# Shaping a nanobody against a bacterial RNA-binding protein

The target is an RNA-binding protein, or possibly one domain of it, from a Betaproteobacteria bacterium. Its site lies mainly on β-strands and neighbouring loops.

Target sequence: MIKLDLAHLSREDLENAVMERCSQFGSVSQVVIVQDSANYTFALAAVEMSTAAEKMAVLRNLGDSLVDDTVVIRIEQQ

Starting nanobody: QVQLQESGGGLVQPGGSLRLSCAASGSNFKIRITGWYRQVPGKERELVATILSDGHTNFADSARGRFTISRGNAKNTVYLQMNNLKPEDTAVYYCWSLVKSYVFSSTWGQGTQVTVSS

The two are predicted to dock like this:
């Protein structure tokens, strides 16, 4: 789980913040944001890492769930 | 390529219930996330609920406790059960999905109108 300022960060800013946090664990292939732009209650980030080991590291440190082979991270409003 | 078709919208009295359906069709796709959004004219689309392919769910505060989201036995249909409906739930409801083939891609349904009025 990650806390970010959903009310003031753009989709691109959210993607970049998640990318930065996940890159501590390896090479990030893709980040996609599912965002509530109207009420700023929560967002989800679907993250793809280059290797299985990196993916597991992200899941352990930041992730809320592993959906098939995709790590999903919950973003809460800080 | 994935196509989404919503159904189940309509007119309902305050306090009533509706069940929306989102049927996914197409080939060579795996759905990772399905979500329901709603939009009131003149406002941005608001995320209502999500369901991940493993069954994990998330809800906006406005929906928590009144709505549930579930997946059908065939796994190509997602339902939004809306209970204790209020006039402020009036909106066009859109189904959205994040799918994975080689990369992530997303798609929207056409929308279904929900009107809560006496």
């Amino acid at each position: 789980m990650i806390k970010l300022d959903l009310a003031h960060l753009s989709r691109e800013d959210l993607e970049n913040a998640v990318m930065e946090r996940c890159s501590q664990f390896g090479s990030v292939s893709q980040v996609v944001i599912v965002q509530d732009s109207a009420n700023y209650t929560f967002a989800l980030a679907a993250v793809e890492m280059s290797t299985a080991a990196e993916k597991m590291a992200v899941l352990r440190n930041l992730g809320d769930s592993l959906v098939d082979d995709t790590v999903v991270i919950r973003i809460e409003q800080q | 390529q994935v196509q989404l078709q919503e159904s189940g919208g309509g007119l309902v009295q305050p306090g009533g219930s509706l069940r929306l359906s989102c049927a996914a069709s197409g080939s060579n796709f795996k759905i990772r996330i399905t979500g329901w959004y709603r939009q009131v004219p003149g406002k941005e689309r608001e995320l209502v609920a999500t369901i991940l392919s493993d069954g994990h769910t998330n809800f906006a505060d406005s929906a928590r406790g009144r709505f549930t989201i579930s997946r059908g036995n065939a796994k190509n249909t997602v339902y939004l059960q809306m209970n204790n409906l209020k006039p402020e739930d009036t909106a066009v409801y859109y189904c959205w999905s994040l799918v994975k083939s080689y990369v992530f891609s997303s798609t929207w349904g056409q929308g279904t109108q929900v009107t809560v009025s006496s």

All structures and outcomes here are computed predictions, untested by experiment. Numbering is sequential along each chain rather than by an antibody scheme. Residues belong to the binder unless marked as the target's. Each step modifies the parent sequence, the best design so far.

## Step 1: L52Y+S53D+D54I

In CDR2, L52 packs against target V67 and V72, while S53 and D54 only graze the area around target V67. This variant is predicted to bind far less tightly than the parent sequence. No reliable pose emerges; placing D53 near acidic target D68 may contribute.

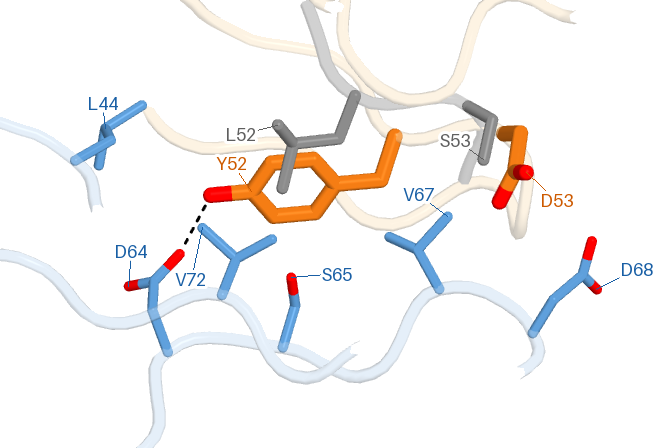
L52Y and S53D near target V67, D68 and V72, with old side chains gray, new ones orange and target residues blue. The close-ups each come from a single predicted structure, whose polar contacts are dashed; a bond that most other predictions lack is treated as absent in the text.

## Step 2: R32K+D54L+L98V

R32 in CDR1 forms salt bridges with target D68 and D69 and a hydrogen bond with target T70. D54 is peripheral, and L98 in CDR3 rests on target V32. Predicted affinity falls sharply. The pose is uncertain, but the shorter valine may struggle to reach the target.

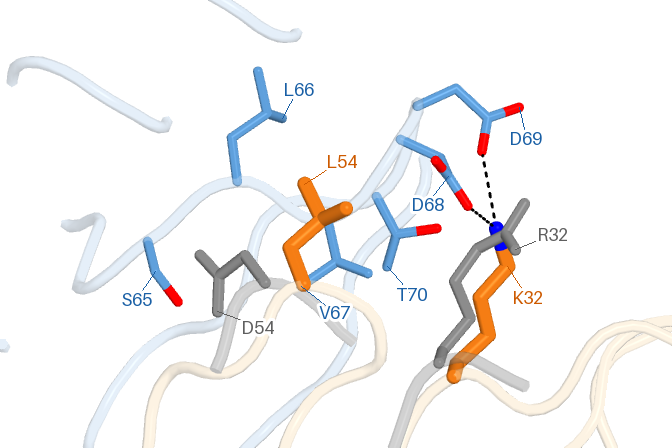
R32K and D54L near target V67, D68, D69 and T70.

## Step 3: V103H+F104V

In CDR3, V103 brushes target Q30. F104 makes a backbone hydrogen bond with that residue and lies against target Q30, V32, A46, E48 and T70. The substitutions lower predicted affinity. The model finds no dependable pose, though valine is plausibly too small for this patch.

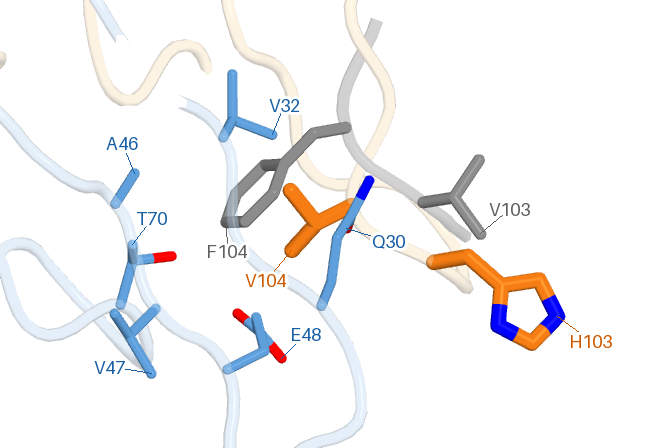
F104V and V103H near target Q30, V32, A46 and E48.

## Step 4: I33A+L98G

I33 in CDR1 lightly touches target V34, and L98 covers target V32. This form is expected to grip the target much less tightly. Its placement is unresolved; removing so much nonpolar bulk could leave a cavity and loosen the loops.

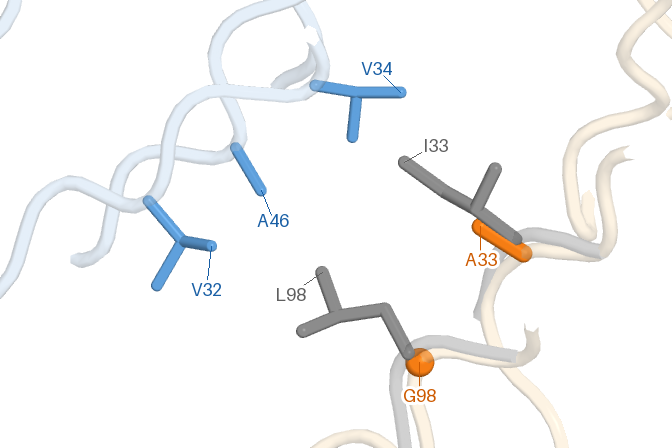
L98G and I33A, laid onto the parent's pose, near target V32, V34 and A46.

## Step 5: T50K+F59S

In CDR2, T50 meets target L44 and F59 skims target F42. Following these substitutions, the target is predicted to be bound far more weakly. No convincing pose forms, perhaps because a charged lysine suits this hydrophobic surface poorly.

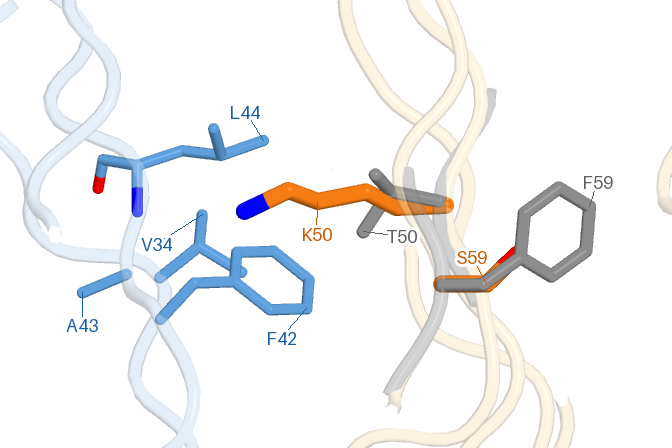
T50K and F59S, laid onto the parent's pose, near target F42 and L44.

## Step 6: K30R+F104L

K30 in CDR1 has no lasting target contact, while F104 occupies the patch around target V32 and A46. There is reason to expect stronger binding, and this variant becomes the parent sequence.

R30 forms a salt bridge with target D68. L104 keeps the backbone hydrogen bond and all the packing except against target T70, and K100 now packs against its salt-bridge partner, target E48. The added charge pair may help, but the two substitutions cannot be separated.

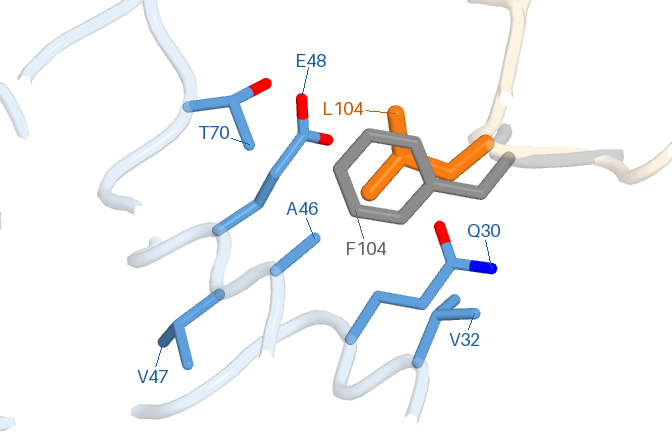
F104L near target Q30, V32, A46 and E48.

## Step 7: R32I+L52W+D54N

R32 pairs with target D68 and D69, L52 covers target V67 and V72, and D54 now leans on target V67. The variant is modelled as binding less tightly than the parent sequence.

I32 retains only target V67, and N54 hardly touches it. W52 reaches target L44, but T50 loses that contact and R30 loses its salt bridge. The large tryptophan may displace its neighbours.

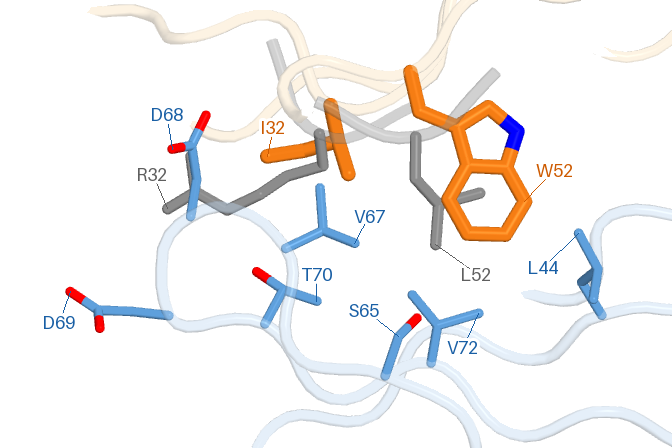
R32I and L52W near target L44, V67, D68 and V72.

## Step 8: V103R+S106E

In CDR3, V103 grazes target Q30 and S106 has no steady partner. Predicted affinity increases, and both substitutions are carried forward.

R103 packs against target Q30, while E106 forms a salt bridge with target R11 and touches target V32. The longer side chains probably extend the interface enough to offset D54 leaving target V67.

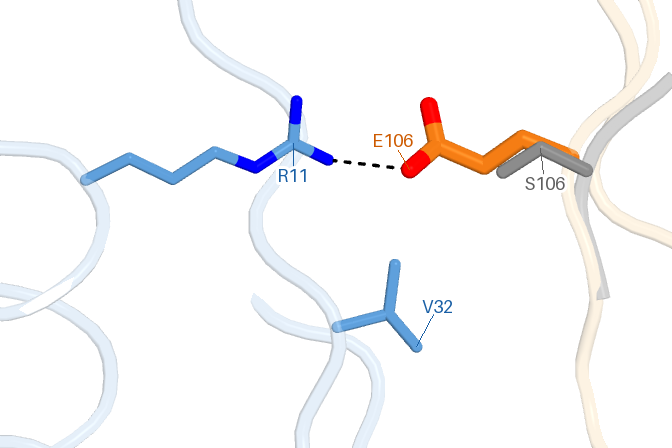
S106E near target R11 and V32.

## Step 9: I31V+R32I+N58H

I31 makes no stable target contact, and R32 bridges to target D68 and D69. N58 in CDR2 touches target F42 and hydrogen-bonds to target R74. The substitutions raise predicted affinity, giving a new parent sequence.

V31 still has no partner. I32 lies against target V67, D68 and T70, H58 covers target F42 and L44, and R30 adds packing to its bridge with target D68. Better packing may outweigh the lost polar bonds. Since R32I also features in step 7, its companions evidently matter.

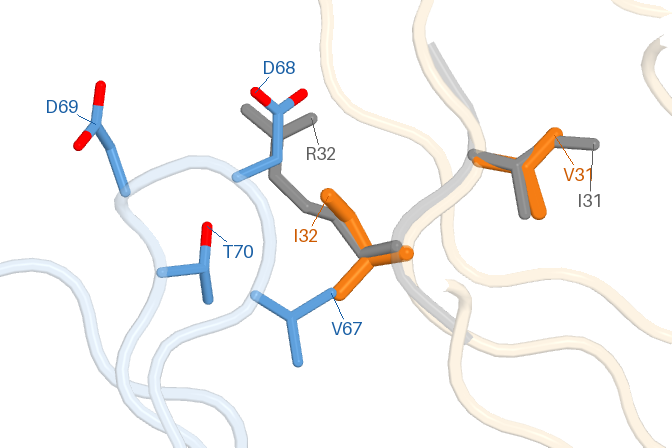
R32I and I31V near target V67, D68, D69 and T70.

## Step 10: D54T+L98I+L104Y

D54 again rests on target V67, L98 on target V32, and L104 on the patch around target A46. This form is predicted to hold the target far less tightly.

T54 keeps its contact and I98 adds target V34. Y104 hydrogen-bonds to target T70 but loses target A46 and the backbone bond to target Q30, suggesting that it sits differently from leucine.

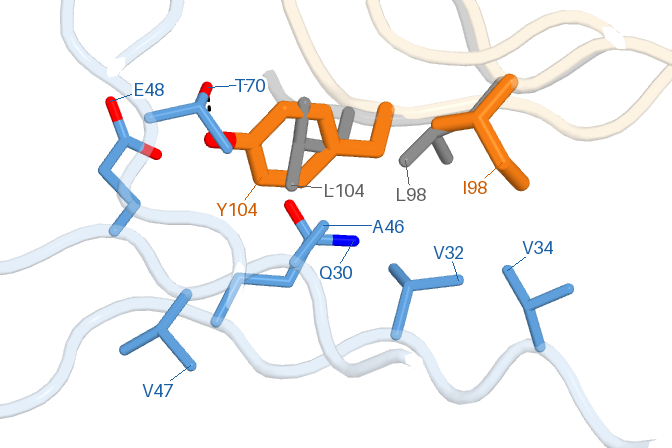
L104Y and L98I near target Q30, V32, V34, A46 and T70.

## Step 11: R30Q+L98I

R30 pairs with target D68, and L98 packs against target V32. With these substitutions, the target is expected to be bound less well.

The new glutamine only brushes target D68, while I98 again adds target V34. The missing salt bridge is a likely cost, although isoleucine may also fit less well.

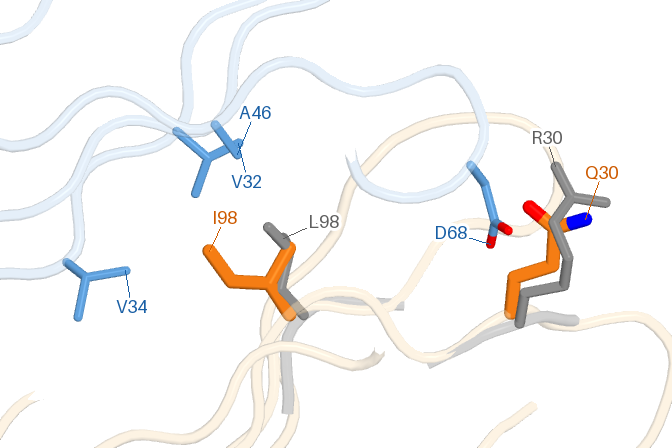
L98I and R30Q near target V32, V34 and D68.

## Step 12: R103S+L104Q

R103 now only skims target Q30, while L104 fills the neighbouring patch. The predictions point to much weaker binding.

S103 has no steady contact. Q104 gains hydrogen bonds to target Q30 and T70 but leaves target V32 and A46. Polar bonds appear to be a poor replacement for hydrophobic packing here.

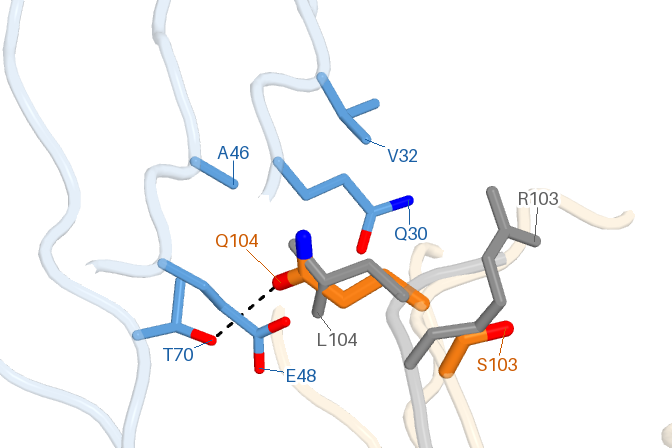
L104Q and R103S near target Q30, V32, A46 and T70.

## Step 13: S53L+D54R

S53 grazes target V67, and D54 packs against it. The variant is predicted to bind less tightly than the parent sequence.

L53 takes over that packing, R54 barely reaches the target, and L104 loses target T70. Framework residues Y37 and L47 gain contacts, so the changes do not clearly explain the result.

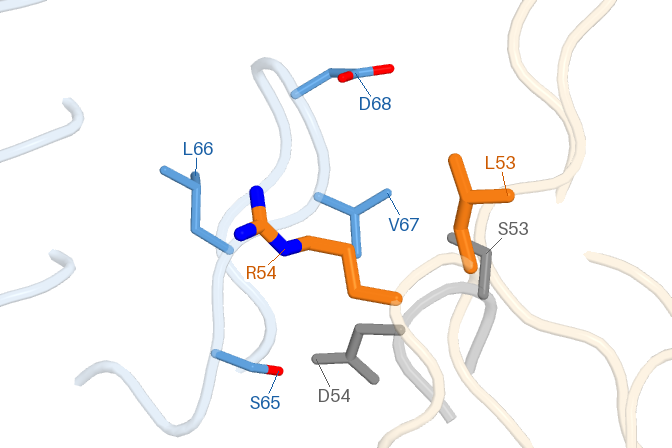
D54R and S53L near target L66 and V67.

## Step 14: L98M+R103S

L98 sits on target V32, and R103 lightly touches target Q30. Computed affinity decreases.

M98 adds target A46 and S103 keeps a faint contact, leaving no obvious cause. The milder decline than in step 12, which shares R103S, suggests that L104Q carries much of the penalty there.

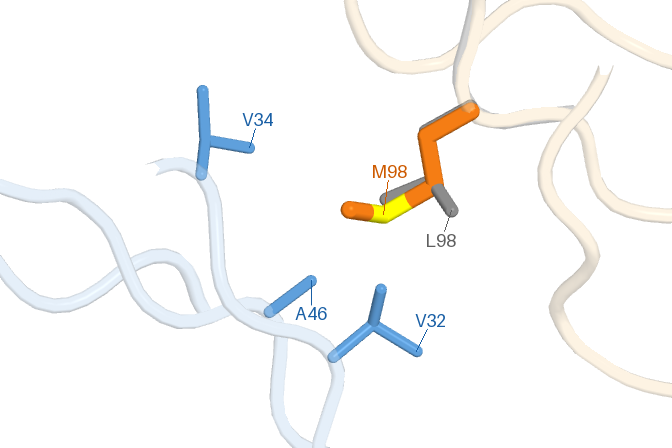
L98M near target V32, V34 and A46.

## Step 15: I32Y+L104S

I32 lies against target V67, D68 and T70, and L104 spans the patch around target V32 and A46. The substitutions greatly lower predicted affinity.

Y32 keeps the same partners, though R30 and L52 lose packing nearby. S104 retains only the backbone bond to target Q30, and the vacated patch is probably the larger cost.

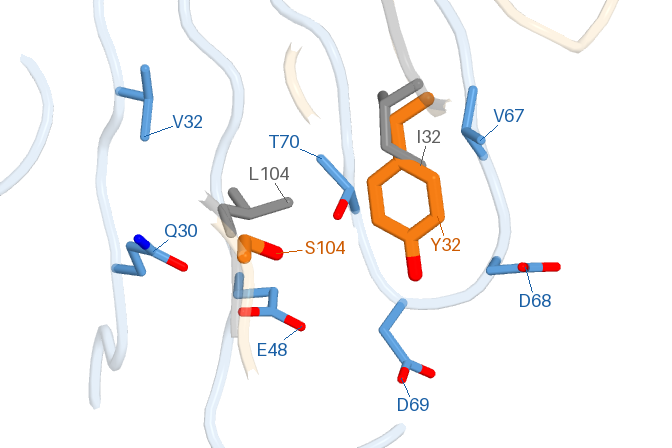
L104S and I32Y near target Q30, V32, V67 and D68.

## Step 16: D54N+H58D

D54 touches target V67, and H58 covers target F42 and L44. This form is expected to grip the target about as tightly as the parent sequence, which is retained.

N54 makes only glancing contacts. D58 gives up target L44 but forms a salt bridge with target R74, apparently an even exchange.

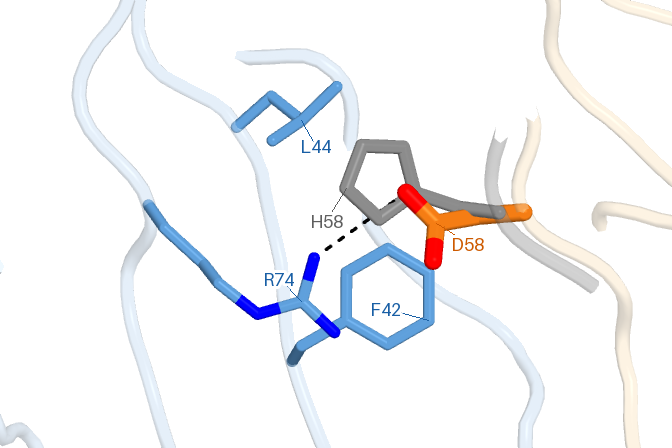
H58D near target F42, L44 and R74.

## What the target asks of a binder

The best design comes from step 9 and carries K30R+I31V+R32I+N58H+V103R+F104L+S106E. It is predicted to bind far better than the starting nanobody, with a confidently modelled interface.

Final sequence: QVQLQESGGGLVQPGGSLRLSCAASGSNFRVIITGWYRQVPGKERELVATILSDGHTHFADSARGRFTISRGNAKNTVYLQMNNLKPEDTAVYYCWSLVKSYRLSETWGQGTQVTVSS

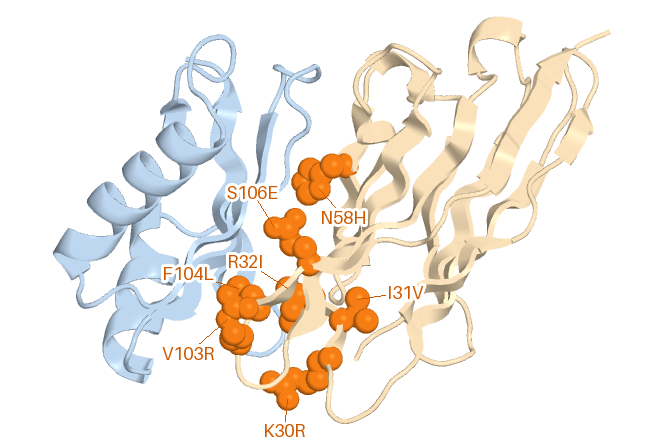
The final complex, with the target pale blue, the binder pale orange and side chains that differ from the start as orange spheres.

The predictions favor a hydrophobic centre: W96 on target V34, L98 on target V32, and L104 on target V32 and A46, with its backbone bond to target Q30. I32 and L52 cover the area around target V67. Position 58 accommodates either histidine against target F42 and L44 or aspartate paired with target R74.

Around this centre they favor complementary charges: R30 with target D68, K100 with target E48, and E106 with target R11.

Because substitutions come in groups, individual effects remain inferences. The patterns argue against small or polar residues at 104, replacing L98, large aromatics at 52, lysine at 50, and removing the positive charge at 30.